The target is a bacterial protein containing a glutathione S-transferase N-terminal domain. Its binding site is assembled from several helices and the loops near both ends of the chain, and mixes nonpolar side chains with charged and polar ones.

Target sequence: MLTLYYAPGACSMASHIALEETGAPYERQIVNLMQGEQTKPEYTKNVNPRGKVPALKTDDGMLTENVAILTYLARTFPDAKLLPTDTLGTARALSHMAYLSNTVHPAFTHIMRPGRFASDESAHENLKATGKENFWKLLQEIDGLLAGKDYVLGSQYSAADGYTLVFYGWGKRIGLPVEQLKNYTALKDRLVQRPAVKRVLEREQSPILQS

The binder is a 94-residue minibinder with four helices.

Starting sequence: SDEEAAERAASKFVRSKLYSEFNQRSYEAFSDYTSSSSGENASEEEDEELLRQMRAIFEDILRKFQEENGELSEAEKEELREFRDMAFMALLNF

The two are predicted to dock like this:
Amino acid sequence: MLTLYYAPGACSMASHIALEETGAPYERQIVNLMQGEQTKPEYTKNVNPRGKVPALKTDDGMLTENVAILTYLARTFPDAKLLPTDTLGTARALSHMAYLSNTVHPAFTHIMRPGRFASDESAHENLKATGKENFWKLLQEIDGLLAGKDYVLGSQYSAADGYTLVFYGWGKRIGLPVEQLKNYTALKDRLVQRPAVKRVLEREQSPILQS
Amino acid sequence: SDEEAAERAASKFVRSKLYSEFNQRSYEAFSDYTSSSSGENASEEEDEELLRQMRAIFEDILRKFQEENGELSEAEKEELREFRDMAFMALLNF
């Protein structure tokens, strides 16, 4: 039995969408930040020592990090076609997901958690402003990568699309004009028509549903 | 039924510009909160203040939604207040 530990609005939405796409039975557990669950020993000792979501409980142990979870689900449920199976296709999928994890996500974290990057509070407003500029440039870069494509990896839907959708939603939440990104918005509109994506967005009460 | 009406109200609300306005105003309150705290070391008192601000913002949004859509039952209002709580969790999860 698979159990997803997640939080509404967090990047765990990528893993949540991928699980819904599998059609397999799984359990969901919300990590309740209002009660500090992510910092408690029940979570840090048993689920994720980093106190983060997502985490996936499997029969063979815990997995953490979206890239690892999405790769695991793609190989465990091949009929769901969550990722390409050929060597170069797999590498390109991992390349995009690493870009999301290593570059796009941290740019957003400078906006939301500047104290992780500078202890001097006088630097925080600059980090937030620069982070917002950098995050916007990265969303424009993703928009450019989508030119002429239905999905981020090409003509076929993949789990990388659900992960890419997270950052469209984050841009929208902080008031960036994501609707001006024509290719990215077309991707969002296409993805929200998928039943698995719609279920997750409704379940997480995502502002992505606002059109 | 009351449950069906609450689901319809929630579906309409999540798709509305008022929910987007709520999320934008909540982000602005969160931005002020992170500027005045040491980031990840915010106290319970600081988190409670952010939630208090978000509650006030949400009640204003709820009033506007009722002006546009008619009075809501208590069940409908409680369903919509879950969006406030989800937005708070999302901001803290970043």
């Amino acid at each position: 039995m698979l159990t997803l530990y997640y939080a509404p609005g967090a990047c765990s939405m990528a893993s949540h969408i991928a699980l819904e796409e599998t059609g397999a039975p799984y359990e969901r557990q919300i990590v309740n930040l209002m009660q500090g669950e992510q910092t408690k020993p029940e979570y840090t000792k048993n689920v994720n020592p980093r106190g983060k979501v997502p985490a996936l409980k499997t029969d063979d142990g815990m997995l953490t990090e979206n890239v690892a979870i999405l790769t695991y689900l793609a190989r465990t449920f091949p009929d769901a076609k969550l990722l390409p199976t050929d060597t170069l296709g797999t590498a390109r999928a991992l390349s995009h997901m690493a870009y999301l994890s290593n570059t796009v996500h941290p740019a957003f974290t400078h906006i939301m958690r500047p104290g992780r990057f500078a202890s001097d509070e006088s630097a925080h407003e600059n980090l937030k402003a620069t982070g917002k500029e950098n995050f916007w440039k990265l969303l424009q870069e993703i928009d450019g990568l989508l030119a002429g494509k239905d999905y981020v990896l090409g003509s076929q839907y993949s789990a990388a699309d659900g992960y890419t959708l997270v950052f469209y939603g984050w841009g929208k939440r902080i008031g960036l004009p994501v609707e001006q990104l024509k290719n990215y918005t077309a991707l969002k509109d296409r993805l929200v028509q998928r039943p698995a994506v719609k279920r997750v967005l409704e379940r997480e009460q995502s502002p992505i549903l606002q059109s | 039924s009351d449950e069906e009406a609450a689901e319809r109200a929630a579906s309409k609300f999540v798709r509305s510009k008022l929910y987007s306005e709520f999320n934008q105003r909540s982000y602005e309150a969160f931005s002020d909160y992170t500027s005045s705290s040491s980031g990840e070391n915010a106290s319970e008192e600081e988190d409670e203040e952010l939630l208090r601000q978000m509650r006030a913002i949400f009640e204003d949004i709820l009033r506007k939604f009722q002006e546009e859509n008619g009075e809501l039952s208590e069940a409908e209002k409680e369903e919509l207040r879950e969006f406030r709580d989800m937005a708070f969790m999302a901001l803290l999860n970043f």

Every structure and every effect on binding described here is predicted by computation, not measured. Each candidate is made from the best design so far and compared with it, and edits always refer to the binder.

The first candidate, p.Arg15His, leaves predicted binding about the same. In binder helix 1, Arg15 forms a salt bridge with target Glu202 and rests against target Leu209. Histidine keeps only the leucine contact. The salt bridge may be dispensable here, or contacts gained elsewhere may offset its loss. Arg15 stays.

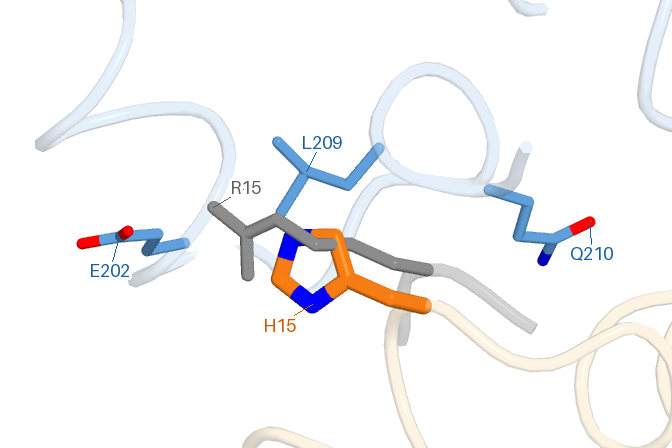
The p.Arg15His edit beside target Glu202, Leu209 and Gln210, with the old side chain gray, the new one orange and target residues blue. Dashes in these pictures mark polar contacts in a single prediction; the text goes by what most predictions agree on, which may be fewer bonds.

With p.Tyr19Arg, predicted binding is far weaker. Tyr19, in binder helix 2, hydrogen-bonds to the backbone of target Gln205 and lies against target Pro207. The arginine variant cannot be placed reliably, so its contacts are unknown. A flexible, charged chain is probably a poor substitute for a flat ring against proline.

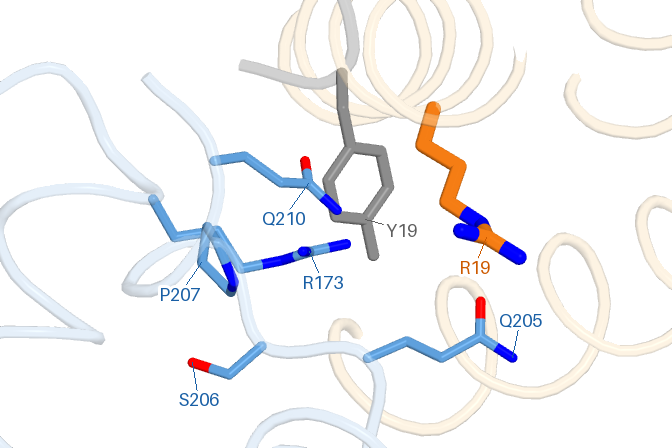
The p.Tyr19Arg edit with target Arg173, Gln205, Pro207 and Gln210.

The candidate p.Asn23Asp comes out behind in the prediction. One turn further along helix 2, Asn23 touches target Arg173 and hydrogen-bonds to it. Aspartate might seem a natural partner for arginine, but no dependable binding arrangement emerges, leaving no new contacts to explain the result.

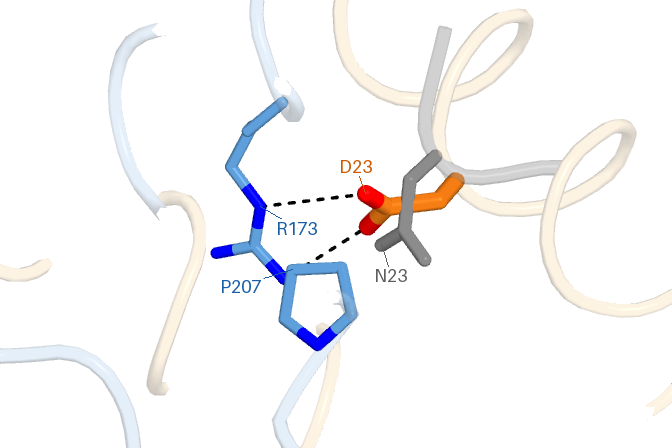
The p.Asn23Asp edit with target Arg173 and Pro207.

After p.Phe83Val, predicted binding is far stronger, and this becomes the best design so far. Both side chains reach from binder helix 4 to target Gln205, and nearby binder Met86 now also meets target Glu204. The smaller valine may let the helix settle more comfortably, although so modest a change in contacts hardly explains the size of the gain.

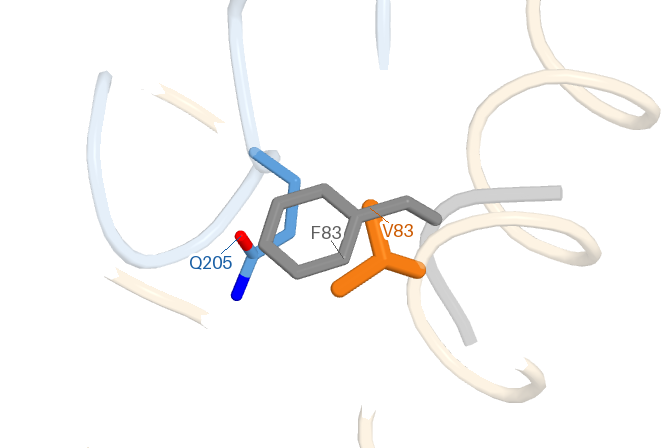
The p.Phe83Val edit with target Gln205.

Adding p.Met86Ile weakens predicted binding, so methionine stays. In helix 4, Met86 spans target Pro8, Glu204 and Gln205, whereas the shorter, branched isoleucine misses Glu204. Other contacts also disappear, including the hydrogen bond from binder Asn23 to target Arg173, so the cost may not be purely local.

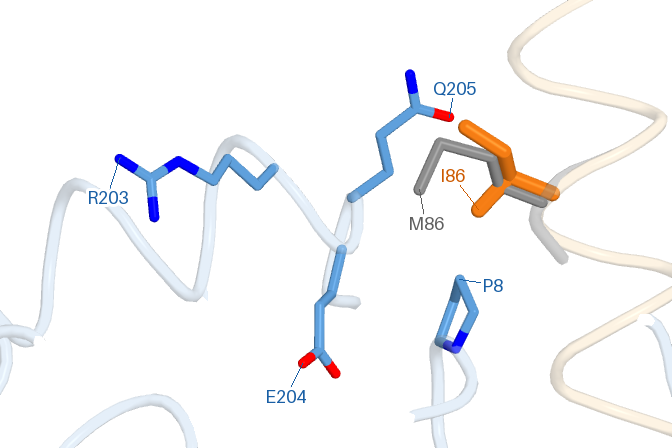
The p.Met86Ile edit with target Pro8, Arg203, Glu204 and Gln205.

The p.Asn23His candidate comes out ahead in the prediction and is carried forward with Val83. Histidine gives up asparagine's hydrogen bond to target Arg173 but lies against both that residue and target Pro207. Its ring plausibly offers them a broader surface. Elsewhere, the backbones of binder Arg15 and Ala90 gain hydrogen bonds to target Ser211 and Arg173, respectively.

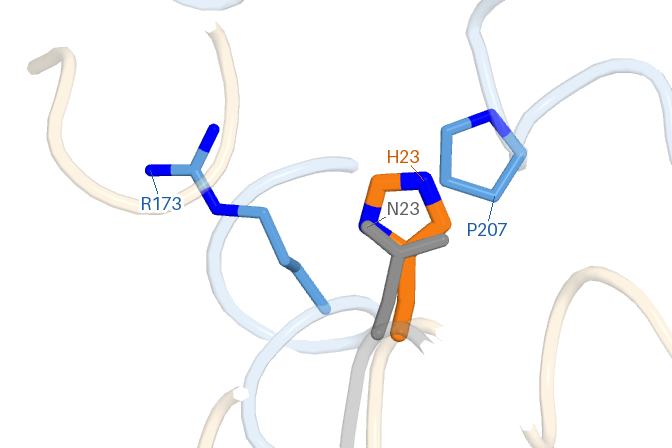
The p.Asn23His edit with target Arg173 and Pro207.

Tried on this new background, p.Met86Ile again gives weaker predicted binding and is set aside. Isoleucine holds on to target Pro8 and Gln205 while losing Glu204, as before. Farther away, binder Glu40 stops packing against target Arg116.

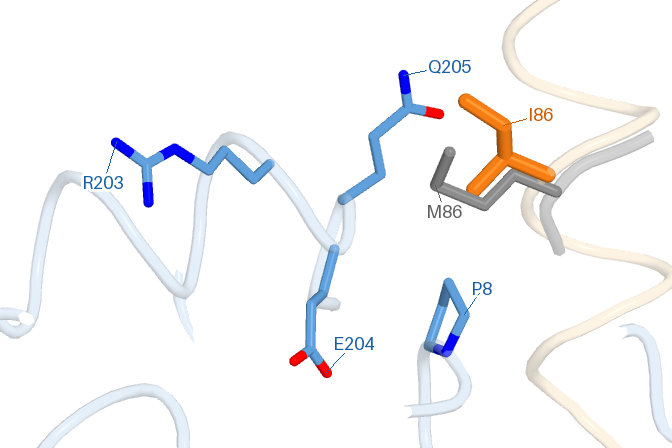
The p.Met86Ile edit among target Pro8, Arg203, Glu204 and Gln205.

With p.His23Glu, the design falls far behind in the prediction. Glutamate trades the ring's contacts with target Arg173 and Pro207 for a salt bridge to Arg173, while binder Arg15 loses its hold on target Glu202, Leu209 and Ser211. Both acidic replacements at position 23 fare poorly, suggesting that this spot rewards packing more than charge pairing.

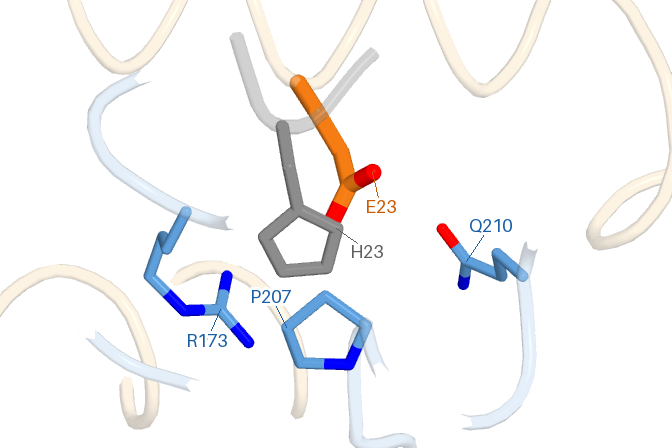
The p.His23Glu edit with target Arg173, Pro207 and Gln210.

Predicted binding is essentially unchanged by p.Glu40Ser. Glu40, in a binder loop, leans on target Arg116 and forms a salt bridge with it, while serine makes no lasting contact. An ion pair on a loop may add little because water competes for both charges. The edit is not kept.

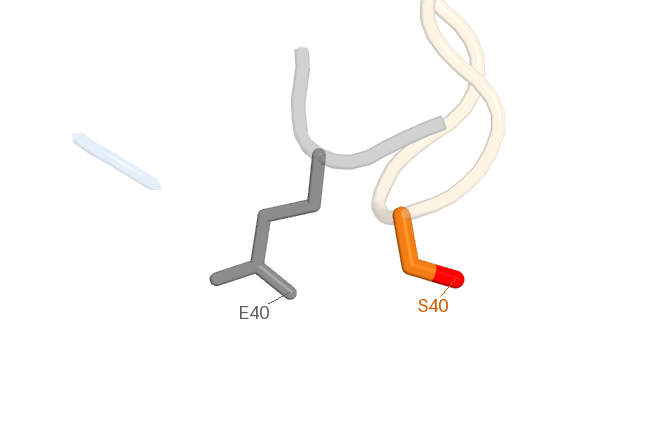
The p.Glu40Ser edit, with the old binder laid onto the new pose and no target residue near enough to draw.

The pair p.Val14Ala + p.Phe94Met makes predicted binding far weaker. In helix 1, alanine only grazes target Gln205, which valine sits against. At the binder's C terminus, methionine retains phenylalanine's contacts with target Phe108, Met112 and Trp170, but exchanges Thr109 and Arg113 for Arg173. Losing nonpolar bulk at either position could be responsible, and the two effects cannot be separated.

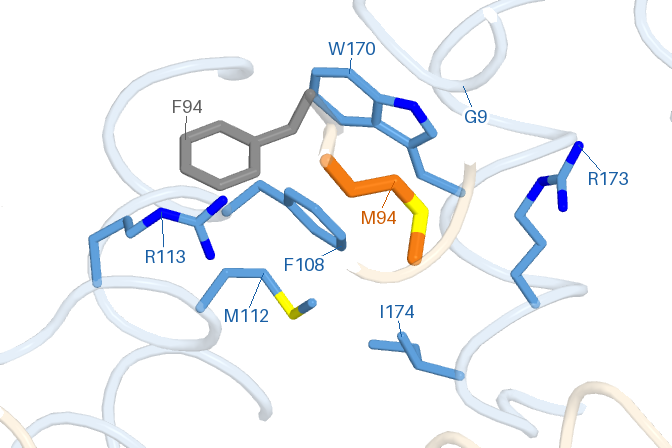
The p.Phe94Met edit with target Phe108, Met112, Arg113, Trp170 and Arg173.

The candidate p.Asn93Arg comes out behind in the prediction. At the end of helix 4, Asn93 nestles among target Ala7, Ala10 and Leu33 and hydrogen-bonds to the backbone of target Pro8. Arginine reaches target Val53 but loses Ala7 and the hydrogen bond. A short amide appears to fit this loop better.

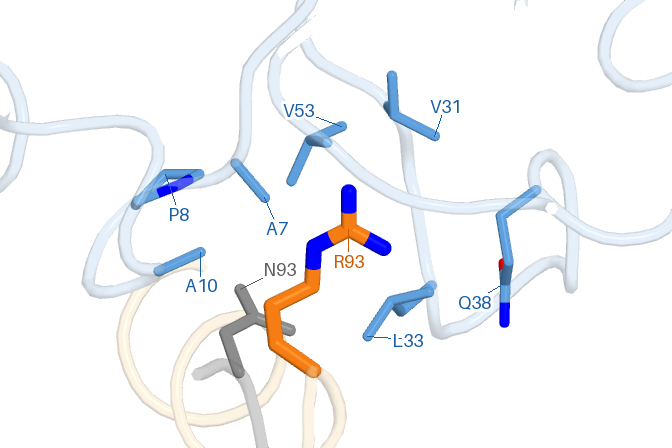
The p.Asn93Arg edit with target Ala7, Pro8, Ala10, Leu33 and Val53.

Together, p.Gln24Val + p.Met86Ile give stronger predicted binding, and both enter the best design so far. In helix 2, valine touches target Gly175 as glutamine does, and isoleucine again keeps target Pro8 and Gln205 without Glu204. Since isoleucine alone falls behind on earlier backgrounds, a compact nonpolar Val24 against glycine may be what helps. Valine is not tested alone, however, so the gain belongs to the pair.

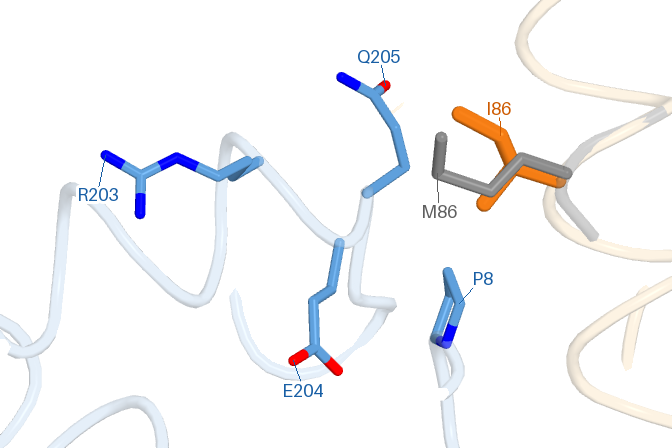
The p.Met86Ile edit of the pair, with target Pro8, Arg203, Glu204 and Gln205.

Predicted binding is weaker with p.Tyr27Ile. From helix 2, Tyr27 covers a nonpolar patch formed by target Ile111, Met112 and Ile174. Isoleucine meets target Arg173 instead, and the binder shifts, losing helix 1 contacts at Val14 and Arg15. The patch seems to need the ring's reach as well as its nonpolar character.

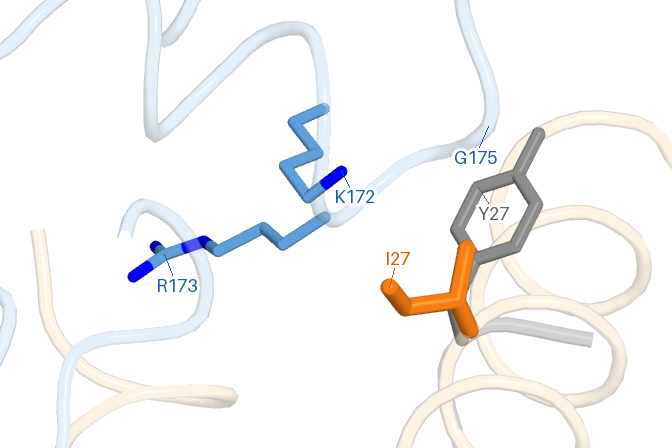
The p.Tyr27Ile edit with target Lys172, Arg173 and Gly175, the old binder superimposed on the new pose.

The edit p.Tyr19Leu puts the design far behind in the prediction. Leucine touches target Gln205, but has no hydroxyl to bond with its backbone and does not reach target Pro207. With both leucine and arginine faring badly, tyrosine's combination of ring and polar tip looks important.

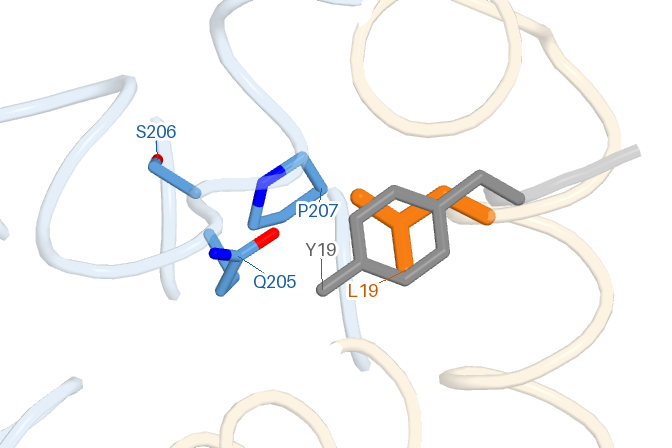
The p.Tyr19Leu edit with target Gln205, Ser206 and Pro207.

For p.Val24Asp, predicted binding is far weaker. Valine's contact with target Gly175 disappears, aspartate finds no stable partner, and the binder moves, losing contacts at its Val14 and Arg15. A carboxylate is costly to remove from water, which may explain why this spot accepts neutral glutamine or valine more readily.

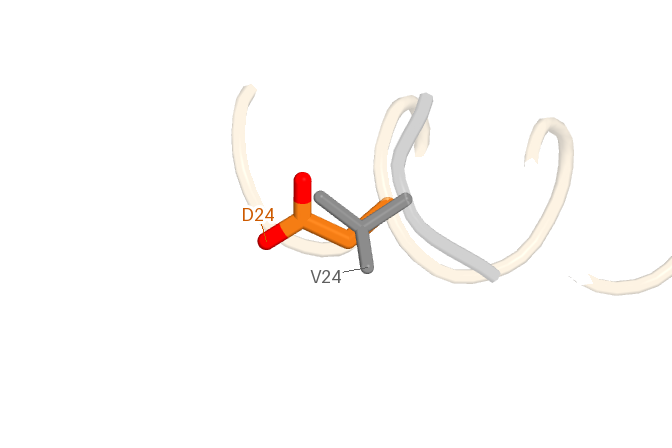
The p.Val24Asp edit, with the old binder overlaid on the new pose and no target residue within drawing range.

The p.Ser16Pro candidate comes out far behind in the prediction. Ser16, in the loop between binder helices 1 and 2, only brushes target Gln210, yet the proline variant has no trustworthy placement. Proline restricts the backbone and removes its amide hydrogen, so it may distort the turn that positions binder Arg15 and Tyr19.

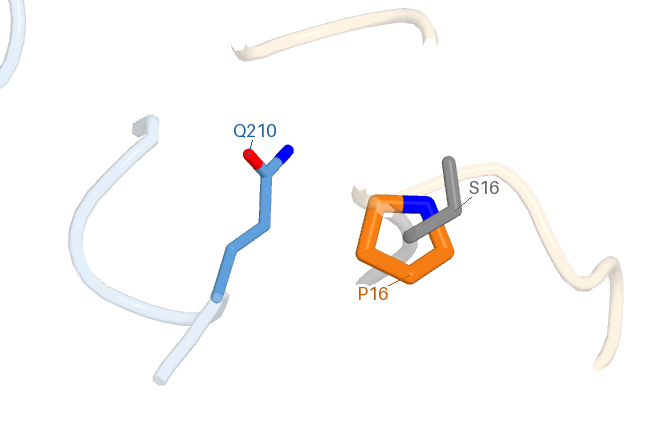
The p.Ser16Pro edit with target Gln210.

With p.Phe88Arg, predicted binding is much weaker. Phe88 in helix 4 presses against target Met34, which arginine scarcely reaches. The binder shifts, gaining contacts around target Gln205 but losing others from helix 1. The nonpolar methionine presumably suits an aromatic face better than a charged group.

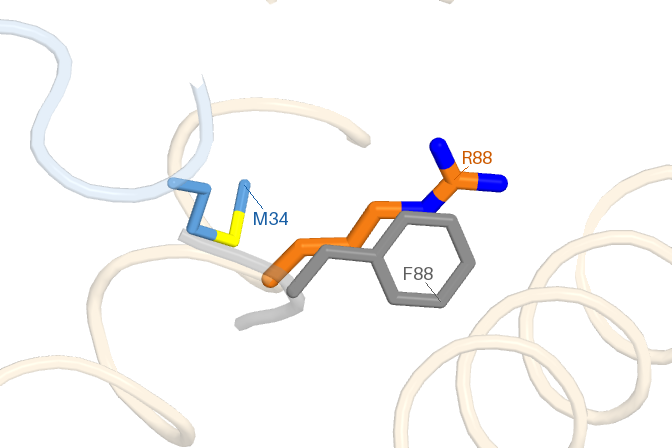
The p.Phe88Arg edit with target Met34.

The best design overall carries p.Asn23His + p.Gln24Val + p.Phe83Val + p.Met86Ile. Its predicted binding is far stronger than that of the start, and its interface is modelled with confidence.

Final sequence: SDEEAAERAASKFVRSKLYSEFHVRSYEAFSDYTSSSSGENASEEEDEELLRQMRAIFEDILRKFQEENGELSEAEKEELREVRDIAFMALLNF

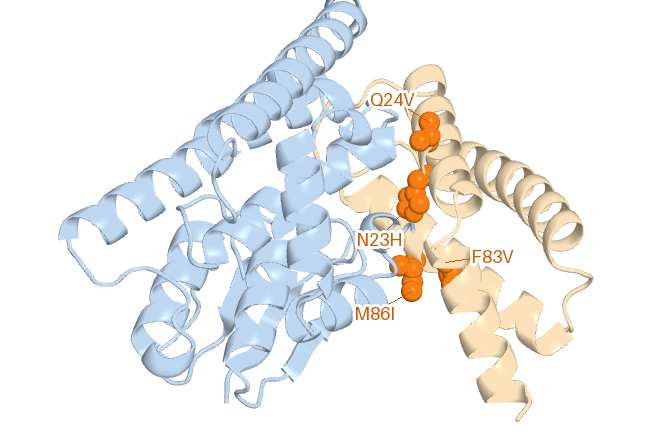
The final complex, with the target pale blue, the binder pale orange and side chains that differ from the start shown as orange spheres.

Against this target, the predictions favor an interface carried mainly by binder helices 2 and 4. In helix 2, they favor tyrosine at position 19 for target Gln205 and Pro207, histidine at 23 against target Arg173 and Pro207, and a large ring at 27 over target Ile111, Met112 and Ile174. Position 24, facing target Gly175, does best with valine, a preference seen only alongside isoleucine at 86.

In helix 4, the predictions favor compact valine over phenylalanine at 83, an aromatic ring at 88 for target Met34, and a short amide at 93 for the backbone of target Pro8. Binder Val14 and Phe94 are worth keeping too, although the evidence covers them only as a pair.

The changes to avoid are acidic side chains at binder positions 23 and 24, arginine at 19, 88 or 93, aliphatic replacements for the tyrosines at 19 and 27, and proline at 16. The salt bridges from binder positions 15 and 40 can each be given up with little predicted effect, so close fit appears to matter more here than pairing charges.